# Side-chain replacements in a nanobody directed at ClpS

The chosen site on ClpS, an adapter protein of the ATP-dependent Clp protease from Bacillota, mixes methionines and valines with acidic side chains and loop backbone. A binder must cover the nonpolar groups without stranding polar ones away from water. All structures and binding effects described here came from computation rather than experiment.

Target sequence: MSQVKKEQSKKTGIKIKFKEPSLYDVIMLNDDFTTMDFVVAILTELFDKNQPEAVELMLKVHKEGQAAVARYPFDIAETKRRAAVERARAEGFPFQLRLDKV

Starting nanobody: EVQLQASGGGFVQPGGSLRLSCAASGSISSLSAVGWFRQAPGKEREFVSAIFLNIGDISYYADSVKGRFTISRDNSKNTVYLQMNSLRAEDTATYYCAPLEGMRPLSSIDYWGQGTQVTVSS

Predicted starting complex, target first:
Amino acid sequence: MSQVKKEQSKKTGIKIKFKEPSLYDVIMLNDDFTTMDFVVAILTELFDKNQPEAVELMLKVHKEGQAAVARYPFDIAETKRRAAVERARAEGFPFQLRLDKV
Amino acid sequence: EVQLQASGGGFVQPGGSLRLSCAASGSISSLSAVGWFRQAPGKEREFVSAIFLNIGDISYYADSVKGRFTISRDNSKNTVYLQMNSLRAEDTATYYCAPLEGMRPLSSIDYWGQGTQVTVSS
């Protein structure tokens, strides 16, 4: 869910409401060109994975065509997705991430 | 473009051991990872084990072989090995090795070679 709404508290008559945000899976997709070194860098630097975790995720992509790498509220998930894709395009890779609402 | 060839299969009794070899046509050090796969007659090819060479030789195993199989490499012989211990009838299959590259799916691999037959029978 992209819509986490907080109502601003005021001195009279308005209560602060907090709702749990909808969560999104960040899904890593296969392709024929993106290198392993690039993927490990993305997973460790943007998605807080260690090397064994990054390897396990890449093996899932090899076997299953995709892998869920992380779960965040929309704004965080989309910010990280865009950063990763921008970095991939700067290096000439077709690397793609998809967001799936949980 | 490195091609890999599996060898070392044979006939063993249950509980026996075999070591398979995966020899490379080019330098194995240029590969990101090597995977072992197997296919029994009438079944789909399935993952057995992988070694990720460019990030410290991290190894992975299918649940069905974990604790019994060990994958390793010897750069001086340009070869990846699969040591198979405590073999069971269910391990009977043709075994293949193949490179795993980046985000490239297994379905895109054009060459698997002839593989090497492992037969476990009492």

Residues were numbered sequentially along each chain, not by an antibody scheme. Each variant was built on, and compared with, the best design so far.

## Ile55Thr/Leu100Phe

The binder's Ile55, in CDR2, lay against target Val55, and its Leu100, in CDR3, against target His62. Replacing both was predicted to diminish binding. No reliable pose emerged, so the cost could not be assigned to either replacement.

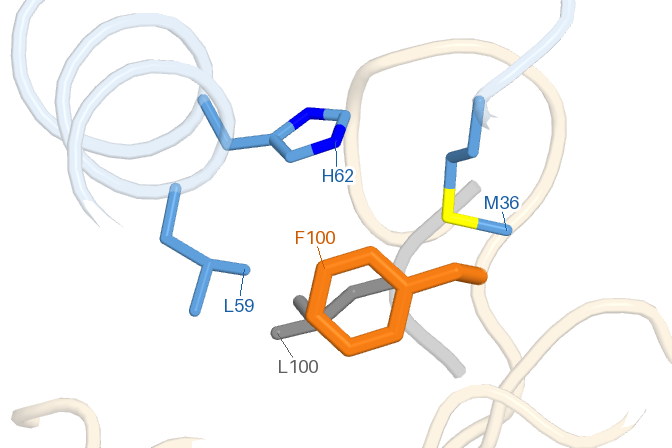
Leu100Phe near target Met36, Leu59 and His62, with the old side chain gray, the new one orange and target residues blue. Each close-up shows one of several predicted models, with close polar atoms joined by dashes; only those that persist from model to model count as bonds in the text.

## Ile58Leu/Leu106Phe

CDR2 Ile58 touched target Gln51, Pro52 and Val55, while CDR3 Leu106 touched target His62 and Lys63. The pair was predicted to be tolerated, with little change, and was not kept. Binder Leu58 lost target Gln51, which binder Ile55 picked up. Phe106 preserved leucine's contacts, including a backbone hydrogen bond to target His62.

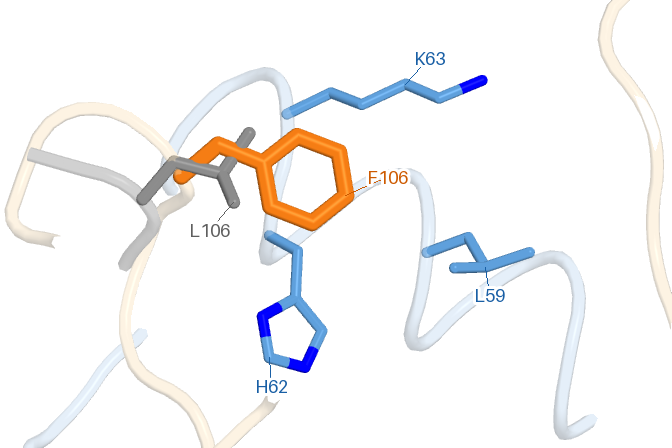
Leu106Phe beside target Leu59, His62 and Lys63.

## Ile55Tyr

Binder Ile55 reached only target Val55. Tyrosine here was predicted to boost binding and was carried forward. It spanned target Met36, Val40, Gln51 and Val55 and hydrogen-bonded to Asp37. A large ring with a polar tip probably suited this nonpolar patch with an acidic edge.

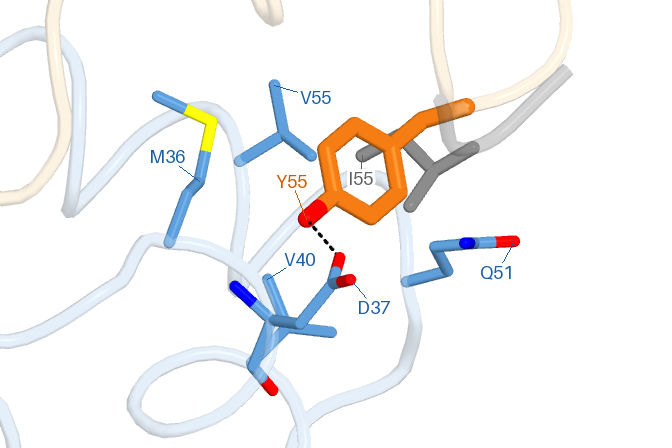
Ile55Tyr among target Met36, Asp37, Val40, Gln51 and Val55.

## Ser32Thr

Ser32, in CDR1, rested on target Met36. The threonine variant scored below the best design so far. Its placement was uncertain, leaving crowding by the added methyl group as only a possible explanation.

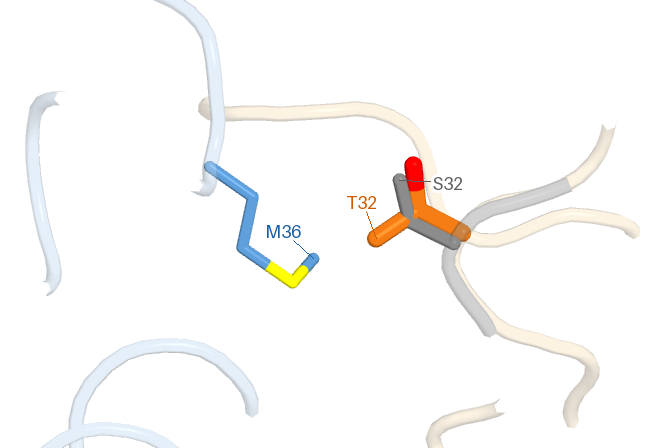
Ser32Thr next to target Met36.

## Pro105Asp

CDR3 Pro105 contacted target Asn30. Aspartate was predicted to be severely damaging and yielded no dependable pose. It may have loosened the loop while bringing negative charge near target Asp31 and Asp32.

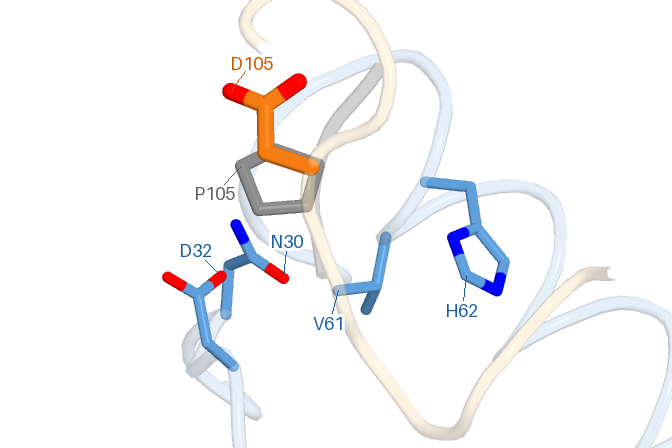
Pro105Asp near target Asn30, Asp32, Val61 and His62.

## Met103Leu/Leu106Phe

CDR3 Met103 sat among target Met28, Asn30, Asp31, Thr34, Val39, Met58, Val61 and Phe95, while binder Leu106 met target His62 and Lys63. This variant scored above the best design so far, and both replacements were kept.

Leu103 retained most of the pocket contacts and a backbone hydrogen bond to target Asp31, but lost the one to Thr34. Phe106 kept its predecessor's partners, and binder Ala33 now touched target Met36. The less flexible leucine may have filled the pocket at a lower entropic cost, although neither replacement was tried alone.

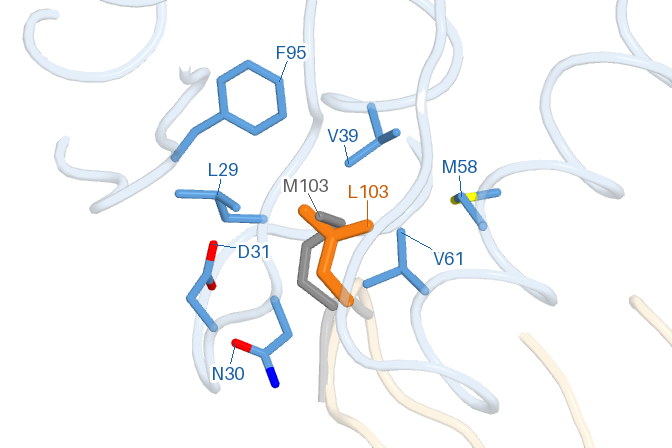
Met103Leu among target Asn30, Asp31, Val39, Met58, Val61 and Phe95.

## Leu103Asn

Binder Leu103 contacted a pocket that included target Met28, Val39, Val61 and Phe95. Asparagine was predicted to diminish binding sharply, and no convincing pose was found. Because the two side chains are similar in size, the likely cause was the cost of burying an amide in a largely nonpolar space.

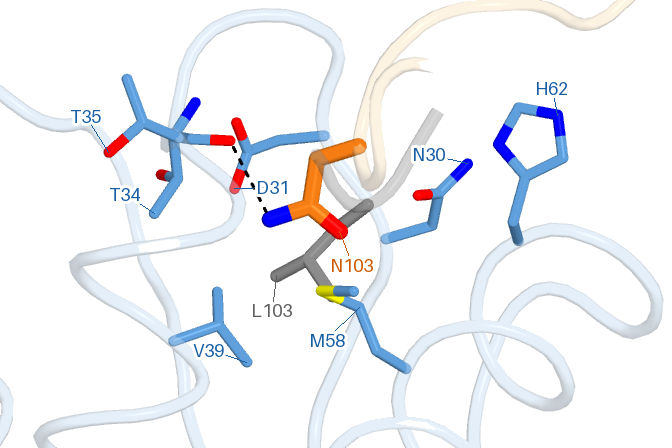
Leu103Asn near target Asn30, Asp31, Thr34, Val39 and Met58.

## Tyr55Ile

Binder Tyr55 covered target Met36, Val40, Gln51 and Val55 and hydrogen-bonded to the side chain and backbone of Asp37. The return to isoleucine was predicted to be damaging. It touched only target Val40 and Val55. Binder Asn54 regained a bond to target Asp37, apparently too little to compensate, and binder Tyr60 lost its bonds to the target backbone.

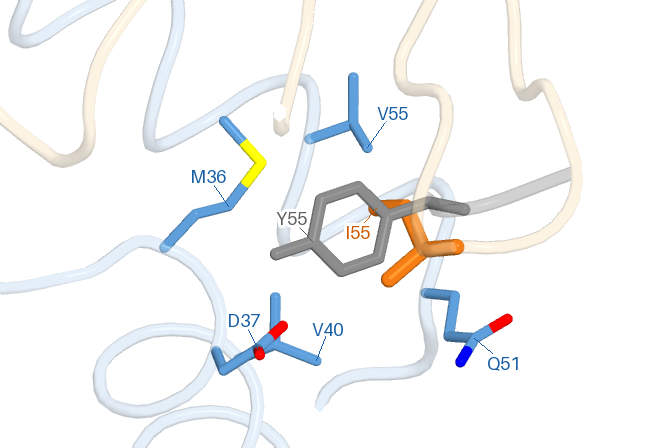
Tyr55Ile among target Met36, Asp37, Val40, Gln51 and Val55.

## Ser32Val

Binder Ser32 still bordered target Met36. With valine there, the design scored below its parent. That contact survived, but binder Tyr55 no longer rested on target Gln51. Valine and threonine both branch next to the backbone, suggesting that this position accommodated branching poorly.

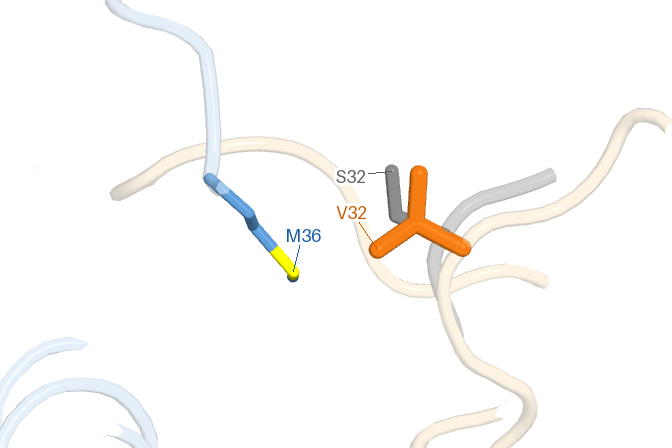
Ser32Val next to target Met36.

## Leu100Gly/Phe106Ile

Binder Leu100 only grazed target Met36 and His62, whereas binder Phe106 lay against target His62 and Lys63. A large loss of binding was predicted for the pair. Without a trustworthy pose, added loop flexibility from glycine could not be separated from a poor fit of isoleucine.

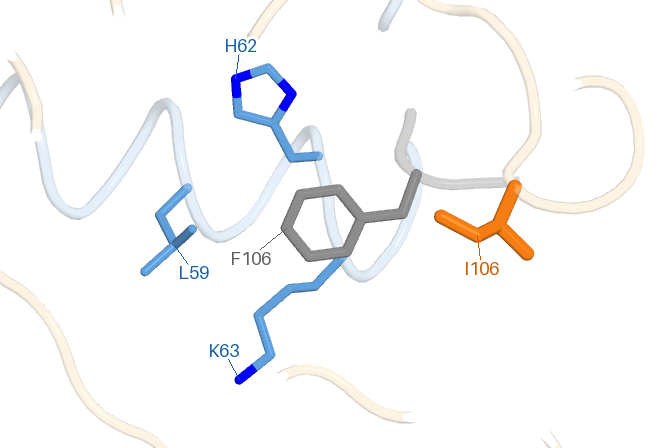
Phe106Ile near target Leu59, His62 and Lys63, with the variant laid onto the earlier design's pose.

## Ala33Ser

CDR1 Ala33 touched target Met36. Serine was predicted to diminish binding. It kept the same contact, so the contacts offered no explanation, though a hydroxyl may be a poorer neighbor for methionine.

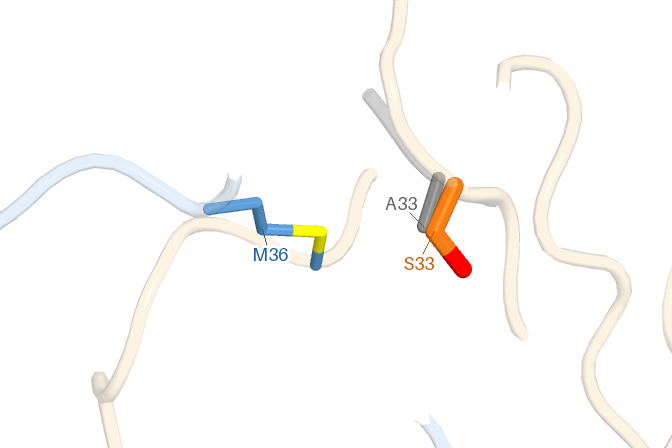
Ala33Ser beside target Met36.

## Gly102Val

CDR3 Gly102 hydrogen-bonded through its backbone to target His62. The valine variant scored below the best design so far. Valine reached target Asp32, Phe33 and Thr34, and nearby backbone bonds formed, but the His62 bond disappeared and binder Ala33 and Tyr55 lost target Met36. The branched side chain probably shifted the fit.

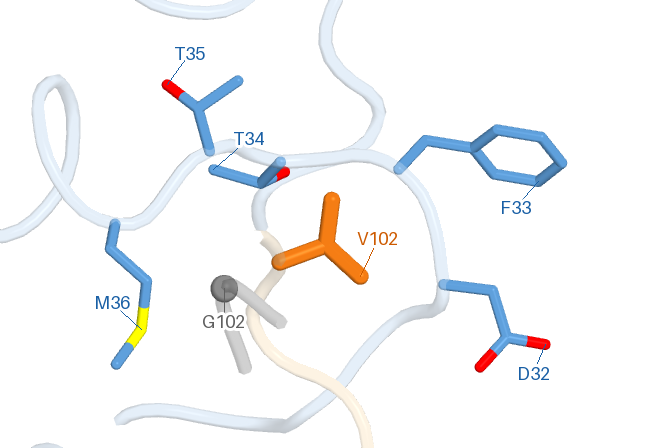
Gly102Val along target Asp32, Phe33, Thr34, Thr35 and Met36.

## Gly102Asn

Binder Gly102 again offered only its backbone bond to target His62. Asparagine was predicted to be highly advantageous and was retained. Like valine, it touched target Asp32, Phe33 and Thr34, but it also hydrogen-bonded to the Asp32 backbone and preserved the His62 bond. Asparagine readily adopts backbone shapes typical of glycine, which may have let it add contacts without distorting the loop.

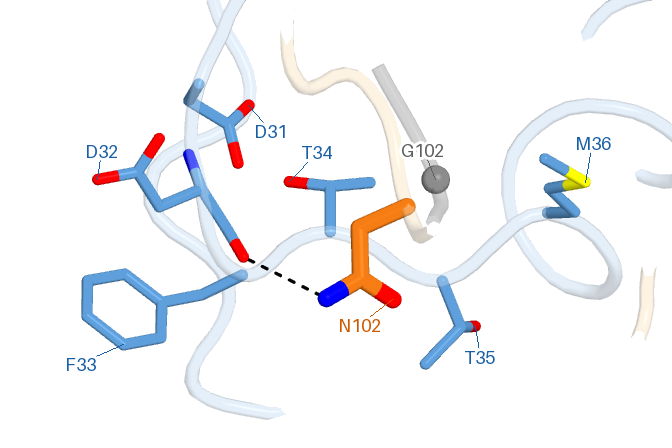
Gly102Asn beside target Asp31, Asp32, Phe33 and Thr34.

## Tyr55Val

Binder Tyr55 bridged target Met36, Val40, Gln51 and Val55, with hydrogen bonds to Asp37 and Gln51. Valine scored far below it. The new residue touched only target Val40 and Gln51 and made none of those bonds. Like isoleucine, it seemed to lack the reach and polar tip that this patch favored.

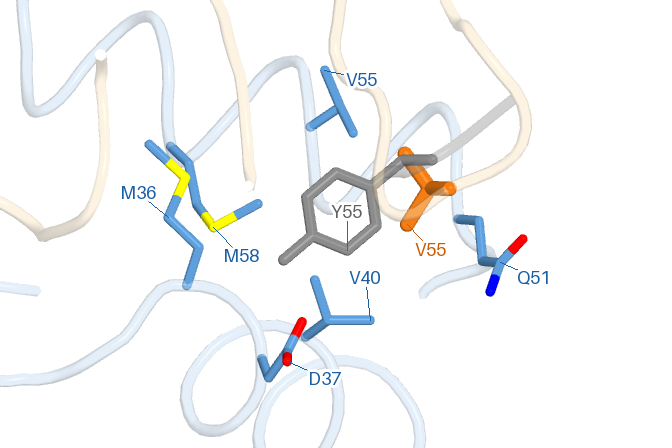
Tyr55Val among target Met36, Asp37, Val40, Gln51 and Val55.

## Phe52Leu

CDR2 Phe52 lay across target Met36, Val55 and Leu59. Leucine was predicted to diminish binding greatly. It no longer reached target Leu59, and binder Ser32 and Tyr55 lost target Met36, although binder Ala33 regained it. The broad ring probably both covered this surface and supported its neighbors.

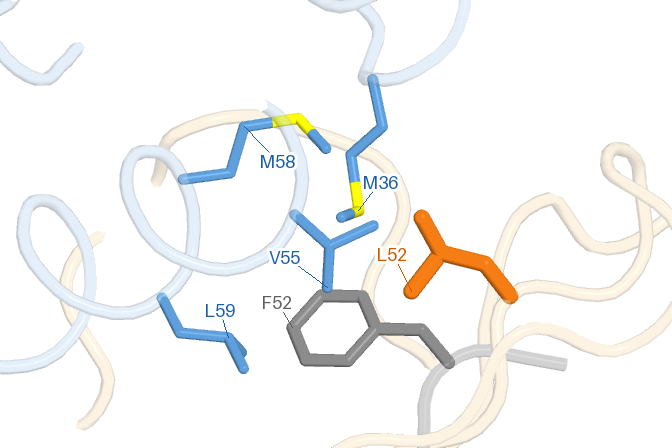
Phe52Leu facing target Met36, Val55, Met58 and Leu59.

## Asn102Tyr/Pro105His

Binder Asn102 hydrogen-bonded to target Asp32 and His62, and binder Pro105 touched target Asn30. Together, the replacements were predicted to be very damaging. Tyr102 touched target Asp32, Phe33 and Thr35 but lost both bonds, while His105 left Asn30 for target Lys63, Glu64 and Gly65. This suggested a rearranged CDR3, for which either replacement could have been responsible.

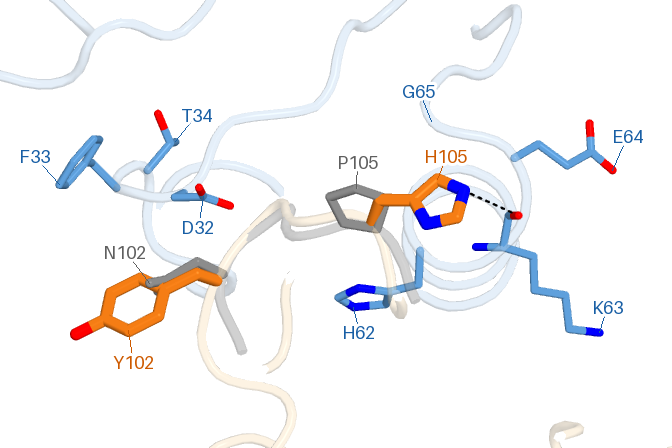
Asn102Tyr/Pro105His with target Asp32, Phe33, Thr34, His62, Lys63, Glu64 and Gly65.

## The resulting design and the preferences of ClpS

The best design overall carried Ile55Tyr/Gly102Asn/Met103Leu/Leu106Phe. It scored far above the starting nanobody, and its interface was predicted with confidence.

Final sequence: EVQLQASGGGFVQPGGSLRLSCAASGSISSLSAVGWFRQAPGKEREFVSAIFLNYGDISYYADSVKGRFTISRDNSKNTVYLQMNSLRAEDTATYYCAPLENLRPFSSIDYWGQGTQVTVSS

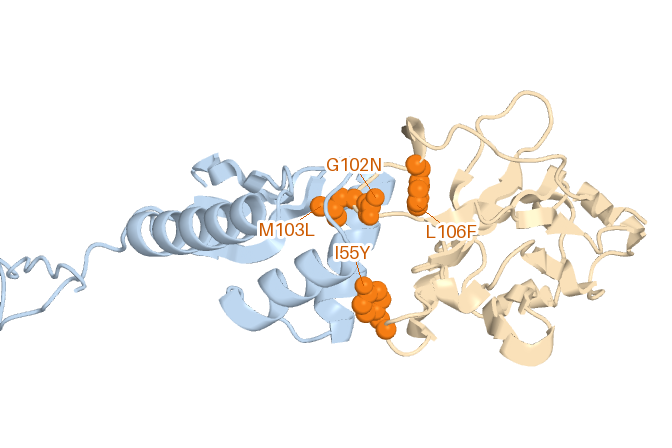
The final complex, with the target pale blue, the binder pale orange and side chains that differ from the start as orange spheres.

In CDR3, the predictions favored nonpolar Leu103 in the pocket lined by target Val39, Val61 and Phe95, flanked by hydrogen bonds. Binder Asn102 bonded to target Asp32 and His62, while binder Arg104, never varied, formed a salt bridge with target Asp32. Proline was preferred at binder position 105, and leucine and phenylalanine both appeared acceptable at 106.

On the target's helices, the predictions favored aromatic side chains: binder Phe52 across target Met36, Val55 and Leu59, and binder Tyr55 reaching to target Asp37. Framework Phe47 and Tyr60 extended this coverage but were not varied. Small Ser32 and Ala33 suited the binder's edge beside target Met36.

The predictions argued against a polar amide at binder position 103, smaller aliphatic residues at 52 or 55, branching next to the backbone at 32 or 102, a hydroxyl at 33 and an acidic residue at 105.